Researcher: The target is a DNA-binding transcriptional regulator of the MarR family, from the Terrabacteria group. Its site is mostly helical, with hydrophobic patches among polar and charged side chains.

The target sequence is: MAEKSRSQLLALVHEAIRAYTAGAVLHSQAVADRLGLNATDSRCLDILRRTGPITAGQVAELTGLTTGAITGVVDRLEKPGYVRRVRDEEDRRRVIIVPVPEEELPIDACLRDIGRRLEEFLRTYTDEQLAVILDFLSRSAEMAPSGITAIRDKAARLTSPAT

The starting design, a 90-residue minibinder, is: SEYEEKKEEFIEILMDIQNDLSNKKNDVLKKVEDSGGSMSNQEIVDELKKVFSEIFDKLVELVVKFNGKFDDELKNFVDNYFAPLSMFLF

The two are predicted to dock like this:
Amino acid sequence: MAEKSRSQLLALVHEAIRAYTAGAVLHSQAVADRLGLNATDSRCLDILRRTGPITAGQVAELTGLTTGAITGVVDRLEKPGYVRRVRDEEDRRRVIIVPVPEEELPIDACLRDIGRRLEEFLRTYTDEQLAVILDFLSRSAEMAPSGITAIRDKAARLTSPAT
Amino acid sequence: SEYEEKKEEFIEILMDIQNDLSNKKNDVLKKVEDSGGSMSNQEIVDELKKVFSEIFDKLVELVVKFNGKFDDELKNFVDNYFAPLSMFLF
């Protein structure tokens, strides 16, 4: 085609968004598998990142897991450096589980190389182009409907007396 | 307590759903790898749409079963593992 209509261009952008999203989902899953985190470990880590430093007992309360299970989870998260055990300043018999900030996480050489290649790729764009890309990414993250709202709406329709 | 027992049950089901989602995403990843690059972007999108649609239905059933309780736990799962990226597939 010599030129694309606006509606053709919009359709291609929508296709590109779906393909990008699918790739991101699979990439995220591949990284998770490489890091060896199971679903339980990942959930505990996510909770810790949201709460900040808390005790193993508090993690057990928030997750519903036993204290013994939490000990195993923390061991598996501490070994690769996702969390650290620190003694409580007020009660040195208690241990605080501290999440390592995402930007400080250990990243193997393969993942560092991917990040460098992305930076190199982005440098091929002008500042004006980068500003447009940034605007799109920032606004689209807030534009998507909340997944939890869709779930709640569907659940409400199933329990409503539709009669 | 009865509240804590129900919360533990909710979390167990949610963890099962999280494991199921991870396994289903891994199945798609394996299909792509086994294809040697022959799967089109649309085929990959379609496979993932099936995965997230199945998980969506399970999350709806969970909300119905617990009469909408434990929203904080559900929101954490959805925000970290199900949306926002998955919603762009549709």

Modeller: Every structure and outcome here is a computed prediction, with no experimental check. Three binder helices meet the target, and each candidate is compared with its parent, the best design so far.

Researcher: What does the binder mutation Asn80→Tyr do in helix 3?

Modeller: It ranks about level with the parent. Asn80 has no steady contact, whereas the tyrosine lies against target Arg43. Aromatic rings can pair well with arginine, but this contact brings no clear advantage.

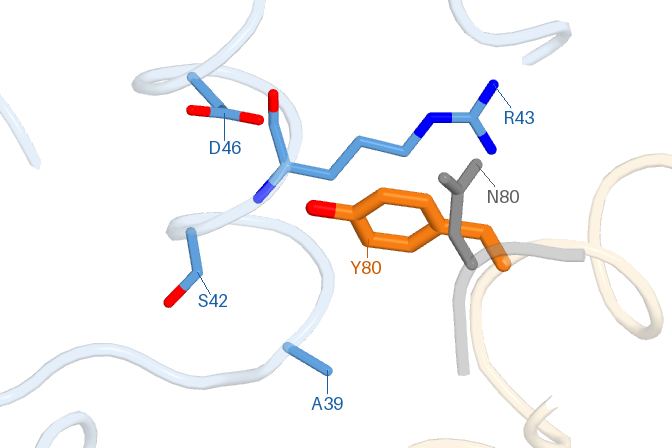
Asn80→Tyr, with the old side chain gray, the new one orange, and target Ala39, Ser42, Arg43 and Asp46 blue. Here and below, any dashes link polar atoms that lie close in one sampled model; the text goes by what most predictions agree on, which may be fewer bonds.

Researcher: What about Met15→Asp in helix 1 with Leu48→Gly in helix 2?

Modeller: That candidate ranks far worse. Position 15 trades a glancing contact with target Thr40 for one with Arg43. Binder Leu48 rests on target Ala22, Val25 and Leu26; glycine loses that packing, and the pose shifts. Glycine also tends to loosen helices, though this pair alone cannot assign blame.

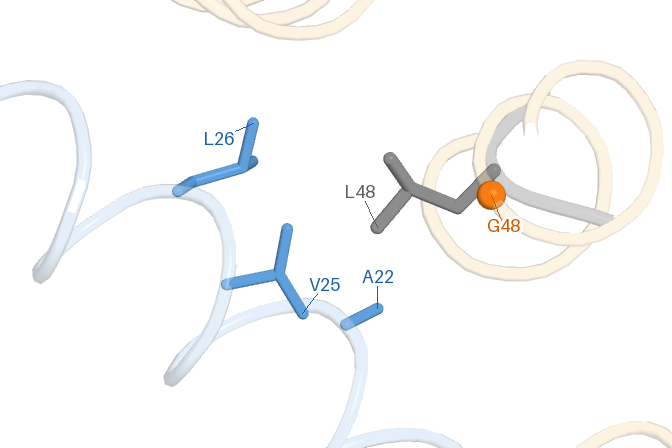
Leu48→Gly beside target Ala22, Val25 and Leu26.

Researcher: And Asn19→Arg in helix 1 with Tyr81→Lys in helix 3?

Modeller: The calculation strongly disfavors it. In the parent, these positions only graze target Ala39 and Arg43, respectively. The candidate cannot be placed reliably, so its contacts are unknown. Added positive charge near target Arg43 is one possible cause.

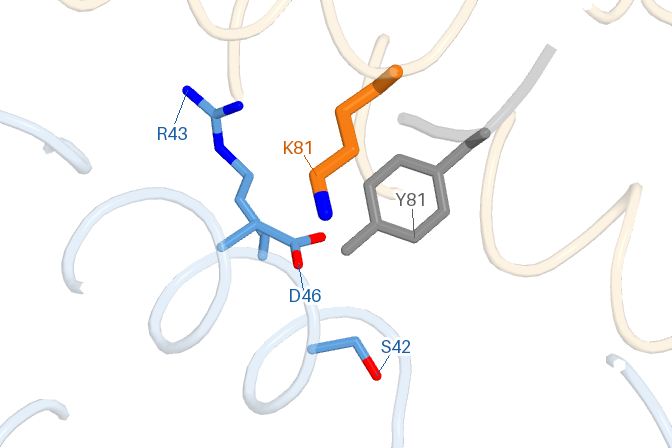
Tyr81→Lys, overlaid on the parent's pose, with target Ser42, Arg43 and Asp46.

Researcher: How do Asp71→Trp and Tyr81→Asn fare together in helix 3?

Modeller: The ranking hardly moves. Binder Asp71 gives up a salt bridge to target Arg152, while tryptophan packs against that arginine and Ile148, perhaps compensating. Binder Asn81 loses the tyrosine's light touch on target Arg43.

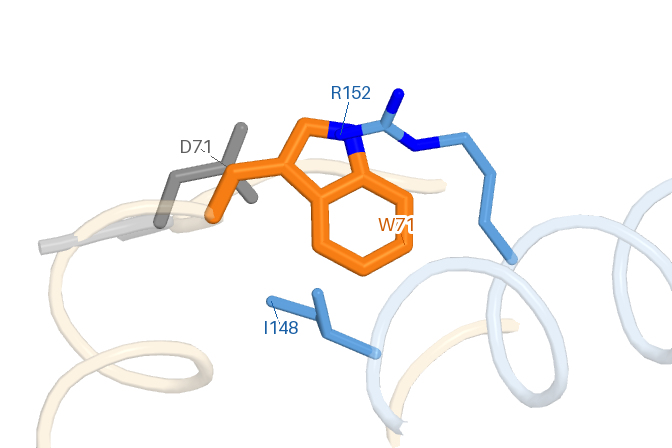
Asp71→Trp with target Ile148 and Arg152.

Researcher: What happens with Met15→Asp alone?

Modeller: It ranks about the same. A faint contact with target Thr40 becomes a salt bridge to Arg43, without clear benefit. Since this mutation is tolerated alone, the earlier pair's large drop points to Leu48→Gly.

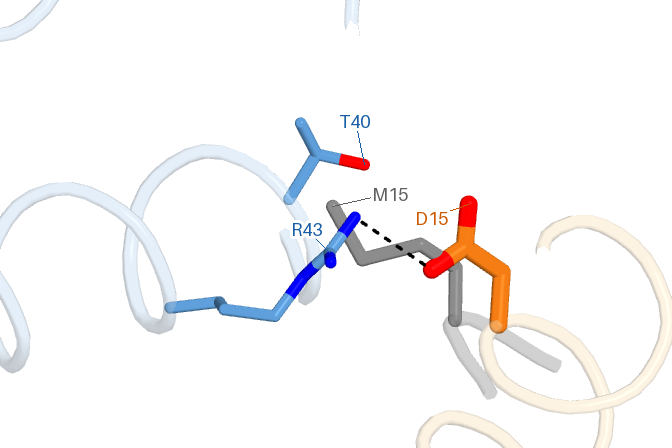
Met15→Asp with target Thr40 and Arg43.

Researcher: And Met87→Ala, near the end of helix 3?

Modeller: There is no real change in rank. Methionine only brushes target Pro145 and alanine has no steady contact, so there seems little to lose in this parent.

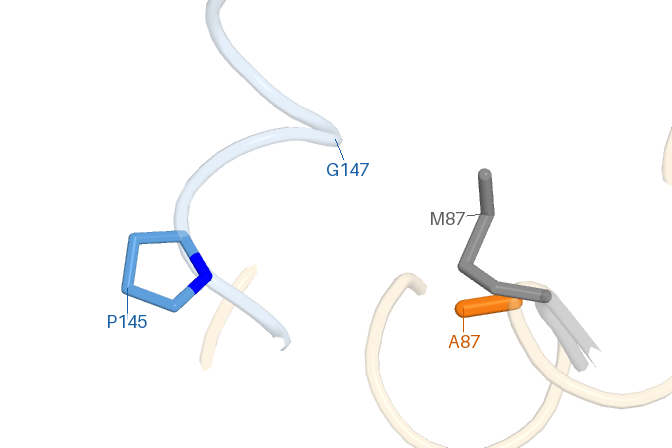
Met87→Ala near target Pro145 and Gly147.

Researcher: What does Phe56→Tyr do in helix 2?

Modeller: It ranks far worse. Phenylalanine nestles against target Ala150, Ile151 and Lys154, and with tyrosine no dependable pose emerges. The only addition is a hydroxyl, which may be costly to bury in these largely nonpolar surroundings without a hydrogen-bond partner.

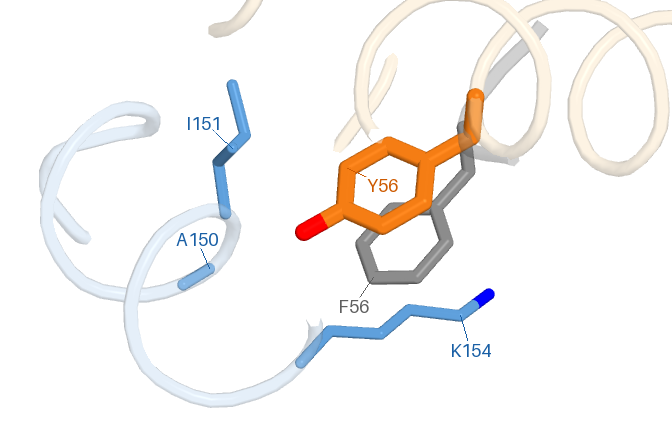
Phe56→Tyr with target Ala150, Ile151 and Lys154.

Researcher: How about Met87→Phe?

Modeller: This one ties roughly with the parent. The ring makes fuller contact with target Pro145 than methionine does. Elsewhere, binder Lys49 comes close to target Arg18, and those like charges might offset any gain.

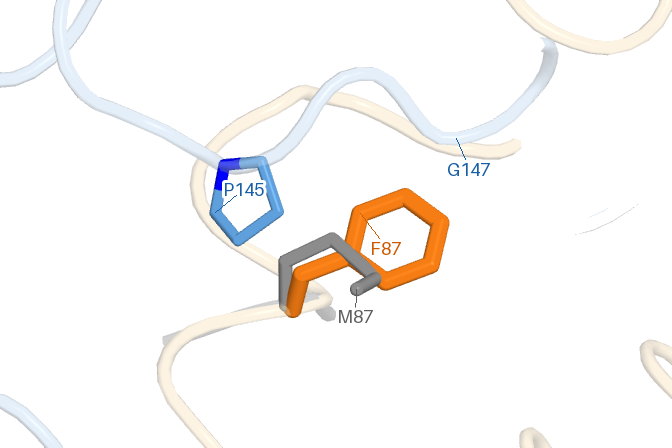
Met87→Phe near target Pro145 and Gly147.

Researcher: And Asn26→Ser in helix 1?

Modeller: The calculation has no clear preference. Asparagine touches and hydrogen-bonds to target Gln29, while serine bonds to Asp33, exchanging one polar partner for another. Binder Met87 also picks up target Ala144. The starting design remains the parent.

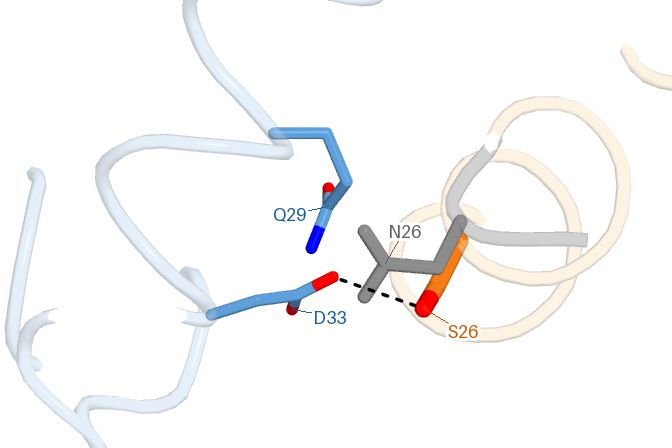
Asn26→Ser with target Gln29 and Asp33.

Researcher: What comes of Glu73→Ile in helix 3?

Modeller: It ranks better and becomes the parent. Neither side chain steadily contacts the target, so direct contacts do not explain the gain. Elsewhere, binder Val63 reaches target Ile151, binder Asn76 hydrogen-bonds to the backbone of target Leu62, and binder Lys49 approaches the like-charged target Arg18. The mutation may act indirectly, through how the helices settle.

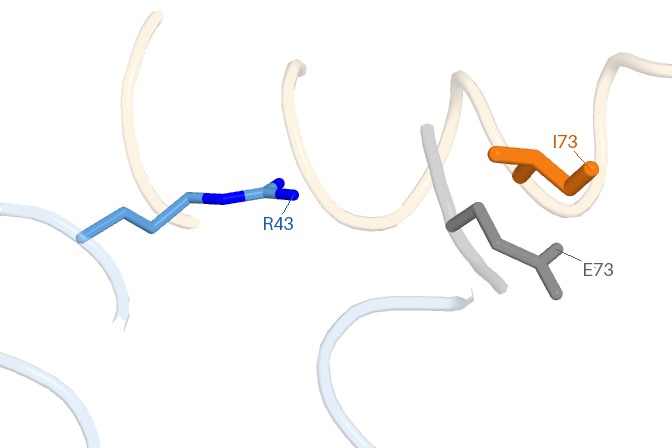
Glu73→Ile, shown with target Arg43.

Researcher: On that parent, what about Asn26→Ser with Asn76→Ile in helix 3?

Modeller: The calculation favors the pair, and both are carried forward. In this parent, binder Asn26 already touches target Gln29 and bonds to Asp33, and serine keeps both contacts. Position 76 exchanges its bond to the backbone of target Leu62 for packing against Thr63, whose methyl group suits isoleucine. Binder Tyr81 loses a hydrogen bond to target Arg50. Serine's earlier neutrality hints that Ile76 matters more, but that was on another parent.

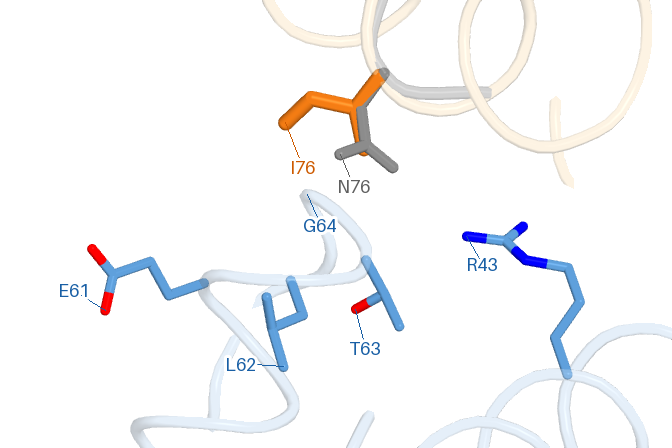
Asn76→Ile with target Arg43, Glu61, Leu62, Thr63 and Gly64.

Researcher: How does Asn19→Leu with Tyr81→Ile compare?

Modeller: It ranks far worse. Binder Asn19 now hydrogen-bonds to the backbone of target Ala39, which leucine's side chain cannot do; it merely skims that residue. Binder Tyr81 lies against target Arg43, whereas isoleucine just grazes Asp46. Some packing appears elsewhere, but binder Ile76 leaves target Thr63, and binder Asp79 loses its bond to the backbone of target Ile148. Either mutation could be responsible.

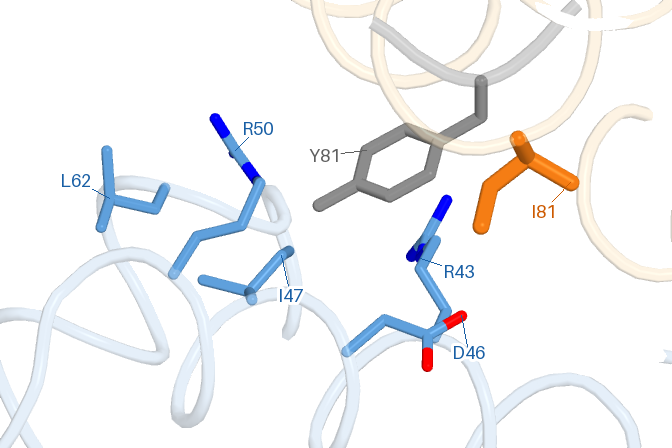
Tyr81→Ile with target Arg43, Asp46, Ile47, Arg50 and Leu62.

Researcher: What about Leu29→Lys in helix 1 with Val45→Trp in helix 2?

Modeller: That combination is disfavored. Binder Leu29 covers target Leu26 and Ala30; lysine keeps Ala30 and forms a salt bridge to Asp33. Tryptophan, like valine, rests on target Arg18. The pose shifts, with helix 3 gaining contacts around target Gly64, while binder Asn19 and Ser26 lose their hydrogen bonds. Lysine may compete with serine for target Asp33, or tryptophan's bulk may displace the binder.

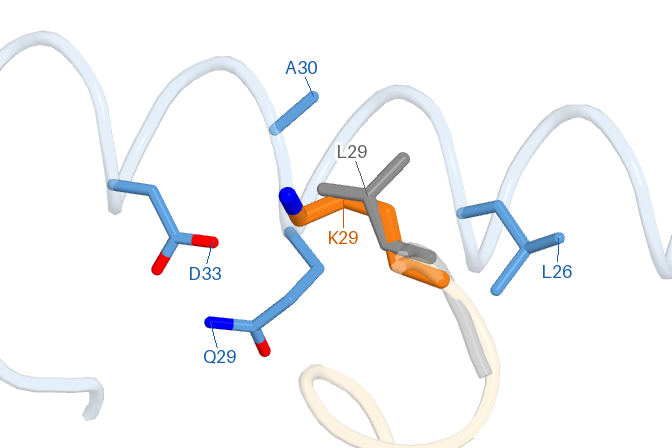
Leu29→Lys with target Leu26, Gln29, Ala30 and Asp33.

Researcher: And Asn19→Trp by itself?

Modeller: It ranks far below the parent. Tryptophan spreads over target Gly36, Leu37, Asn38 and Arg76 but gives up the bond to the Ala39 backbone. Other helix 1 contacts rearrange too. The added packing apparently cannot replace the fit of a small polar side chain, which agrees with the arginine and leucine candidates.

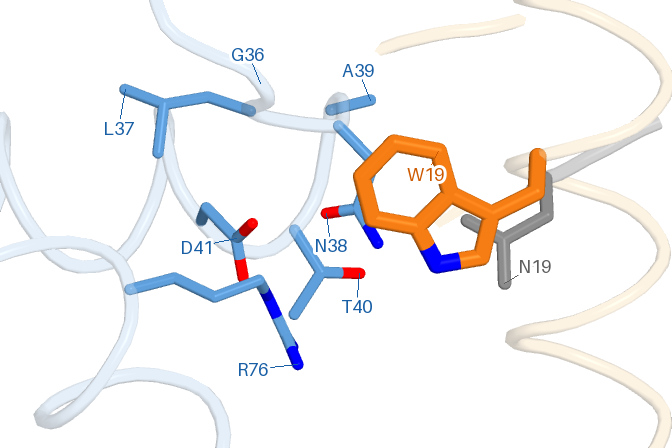
Asn19→Trp among target residues including Gly36, Leu37, Asn38, Ala39 and Arg76.

Researcher: What does Ile11→Val do in helix 1?

Modeller: The rank is essentially unchanged, and the parent stays. Both side chains only brush Leu65 and Thr66 in a target loop, so trimming one carbon seems to matter little. Binder Met87 also gains contact with target Ala144.

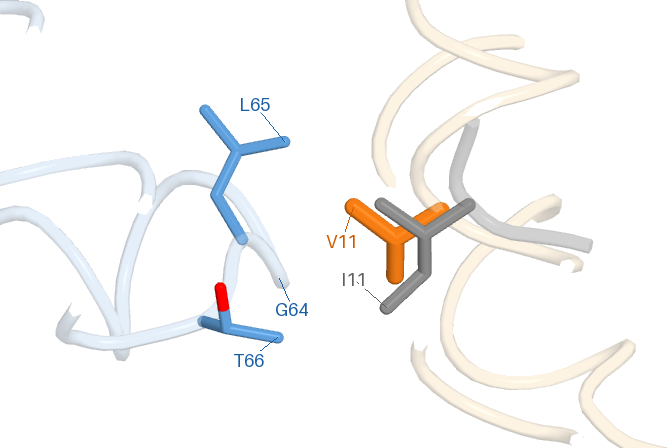
Ile11→Val beside target Gly64, Leu65 and Thr66.

Researcher: How about Asp79→Trp with Leu85→Asn, both in helix 3?

Modeller: Together they rank worse. Binder Asp79 touches target Pro145 and Ile148 and bonds to the latter's backbone; tryptophan lies on Ala144 and Pro145 without that bond. Binder Leu85 packs against target Val25, while asparagine scarcely reaches Thr21 and Val25. Despite new contacts elsewhere, the lost bond, the weaker hydrophobic packing or both could account for the drop.

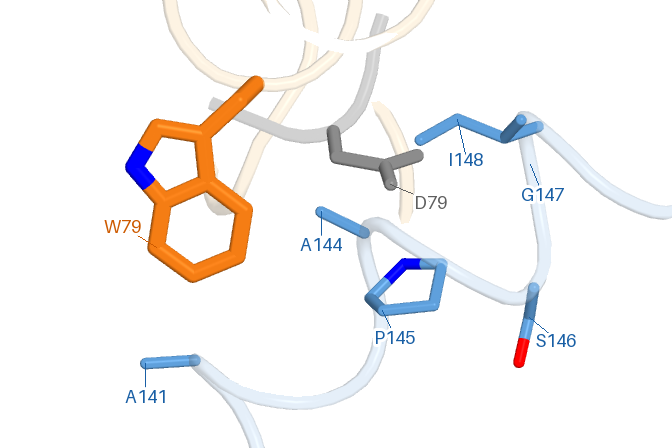
Asp79→Trp with target residues including Ala144, Pro145 and Ile148.

Researcher: And Ser22→Leu in helix 1 with Ile76→Thr?

Modeller: The pair is heavily disfavored. Binder Ser22 hydrogen-bonds to target Gln29 and touches Ala39; leucine meets Asn38 and Ala39 but cannot make the bond. Binder Thr76 loses isoleucine's contact with target Thr63. Binder Asn80 and Tyr81 gain hydrogen bonds, while Asn19 and Asp79 lose theirs to the target backbone. The disturbance looks widespread, and the two mutations' effects cannot be separated.

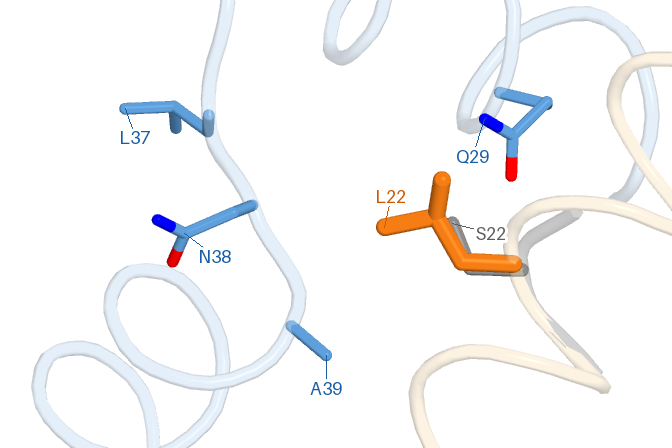
Ser22→Leu with target Gln29, Leu37, Asn38 and Ala39.

Researcher: What happens with Ile11→Lys and Met87→Thr?

Modeller: That candidate ranks worse. Lysine lies along target Gly64, Leu65 and Thr66, a loop isoleucine hardly reaches. In this parent, binder Met87 sits against target Ser140 and Met143, whereas threonine only skims Ala144 and Pro145. Binder Asn19 again loses its bond to target Ala39. Those losses may outweigh the new contacts around the loop, though neither mutation is isolated.

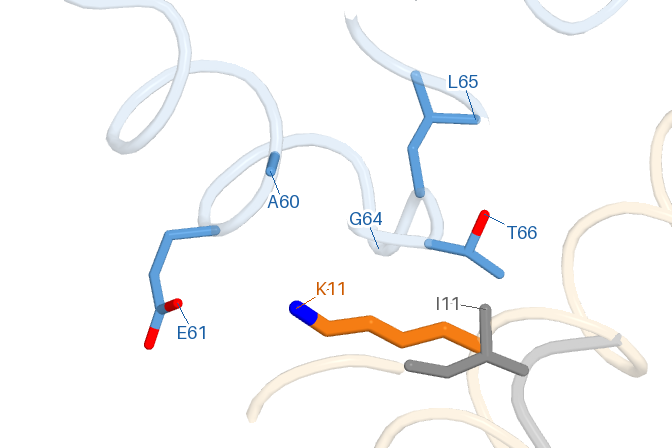
Ile11→Lys with target Ala60, Glu61, Gly64, Leu65 and Thr66.

Researcher: Which design ranks best overall?

Modeller: The one carrying Asn26→Ser, Glu73→Ile and Asn76→Ile. It ranks far better than the start, and its interface is predicted with confidence.

Its sequence is: SEYEEKKEEFIEILMDIQNDLSNKKSDVLKKVEDSGGSMSNQEIVDELKKVFSEIFDKLVELVVKFNGKFDDILKIFVDNYFAPLSMFLF

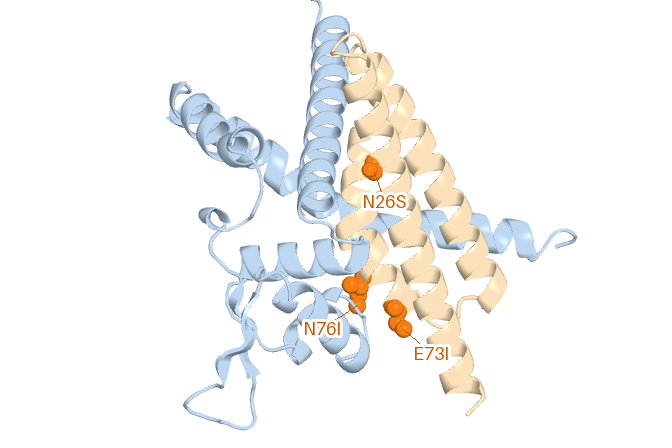
The final complex, with the target pale blue, the binder pale orange, and binder Ser26, Ile73 and Ile76 as orange spheres.

Researcher: What does this target want from a binder?

Modeller: The predictions favor broad hydrophobic packing on two patches. Binder Leu29, Leu48, Leu85, Phe88 and Leu89 cover the target stretch from Ile17 to Ala30. Binder Phe56, Val60, Val63, Val64 and Val78 cover the stretch from Gly147 to Thr159. The evidence is strongest for keeping leucine at 48 and phenylalanine at 56; several of the others are supported only by modelled contacts.

Around those patches, they favor small polar side chains: binder Asn19 and Asp79 bonding to the target backbone at Ala39 and Ile148, and binder Ser22 and Ser26 bonding to target Gln29 and Asp33. Isoleucine is favored at binder position 73, and probably at 76.

They argue against glycine at binder position 48, tyrosine at 56, and bulky replacements for the hydrogen-bonding residues, most clearly Asn19. An extra ring or salt bridge does not by itself raise the rank, so the predictions favor preserving the existing packing and backbone hydrogen bonds before adding contacts.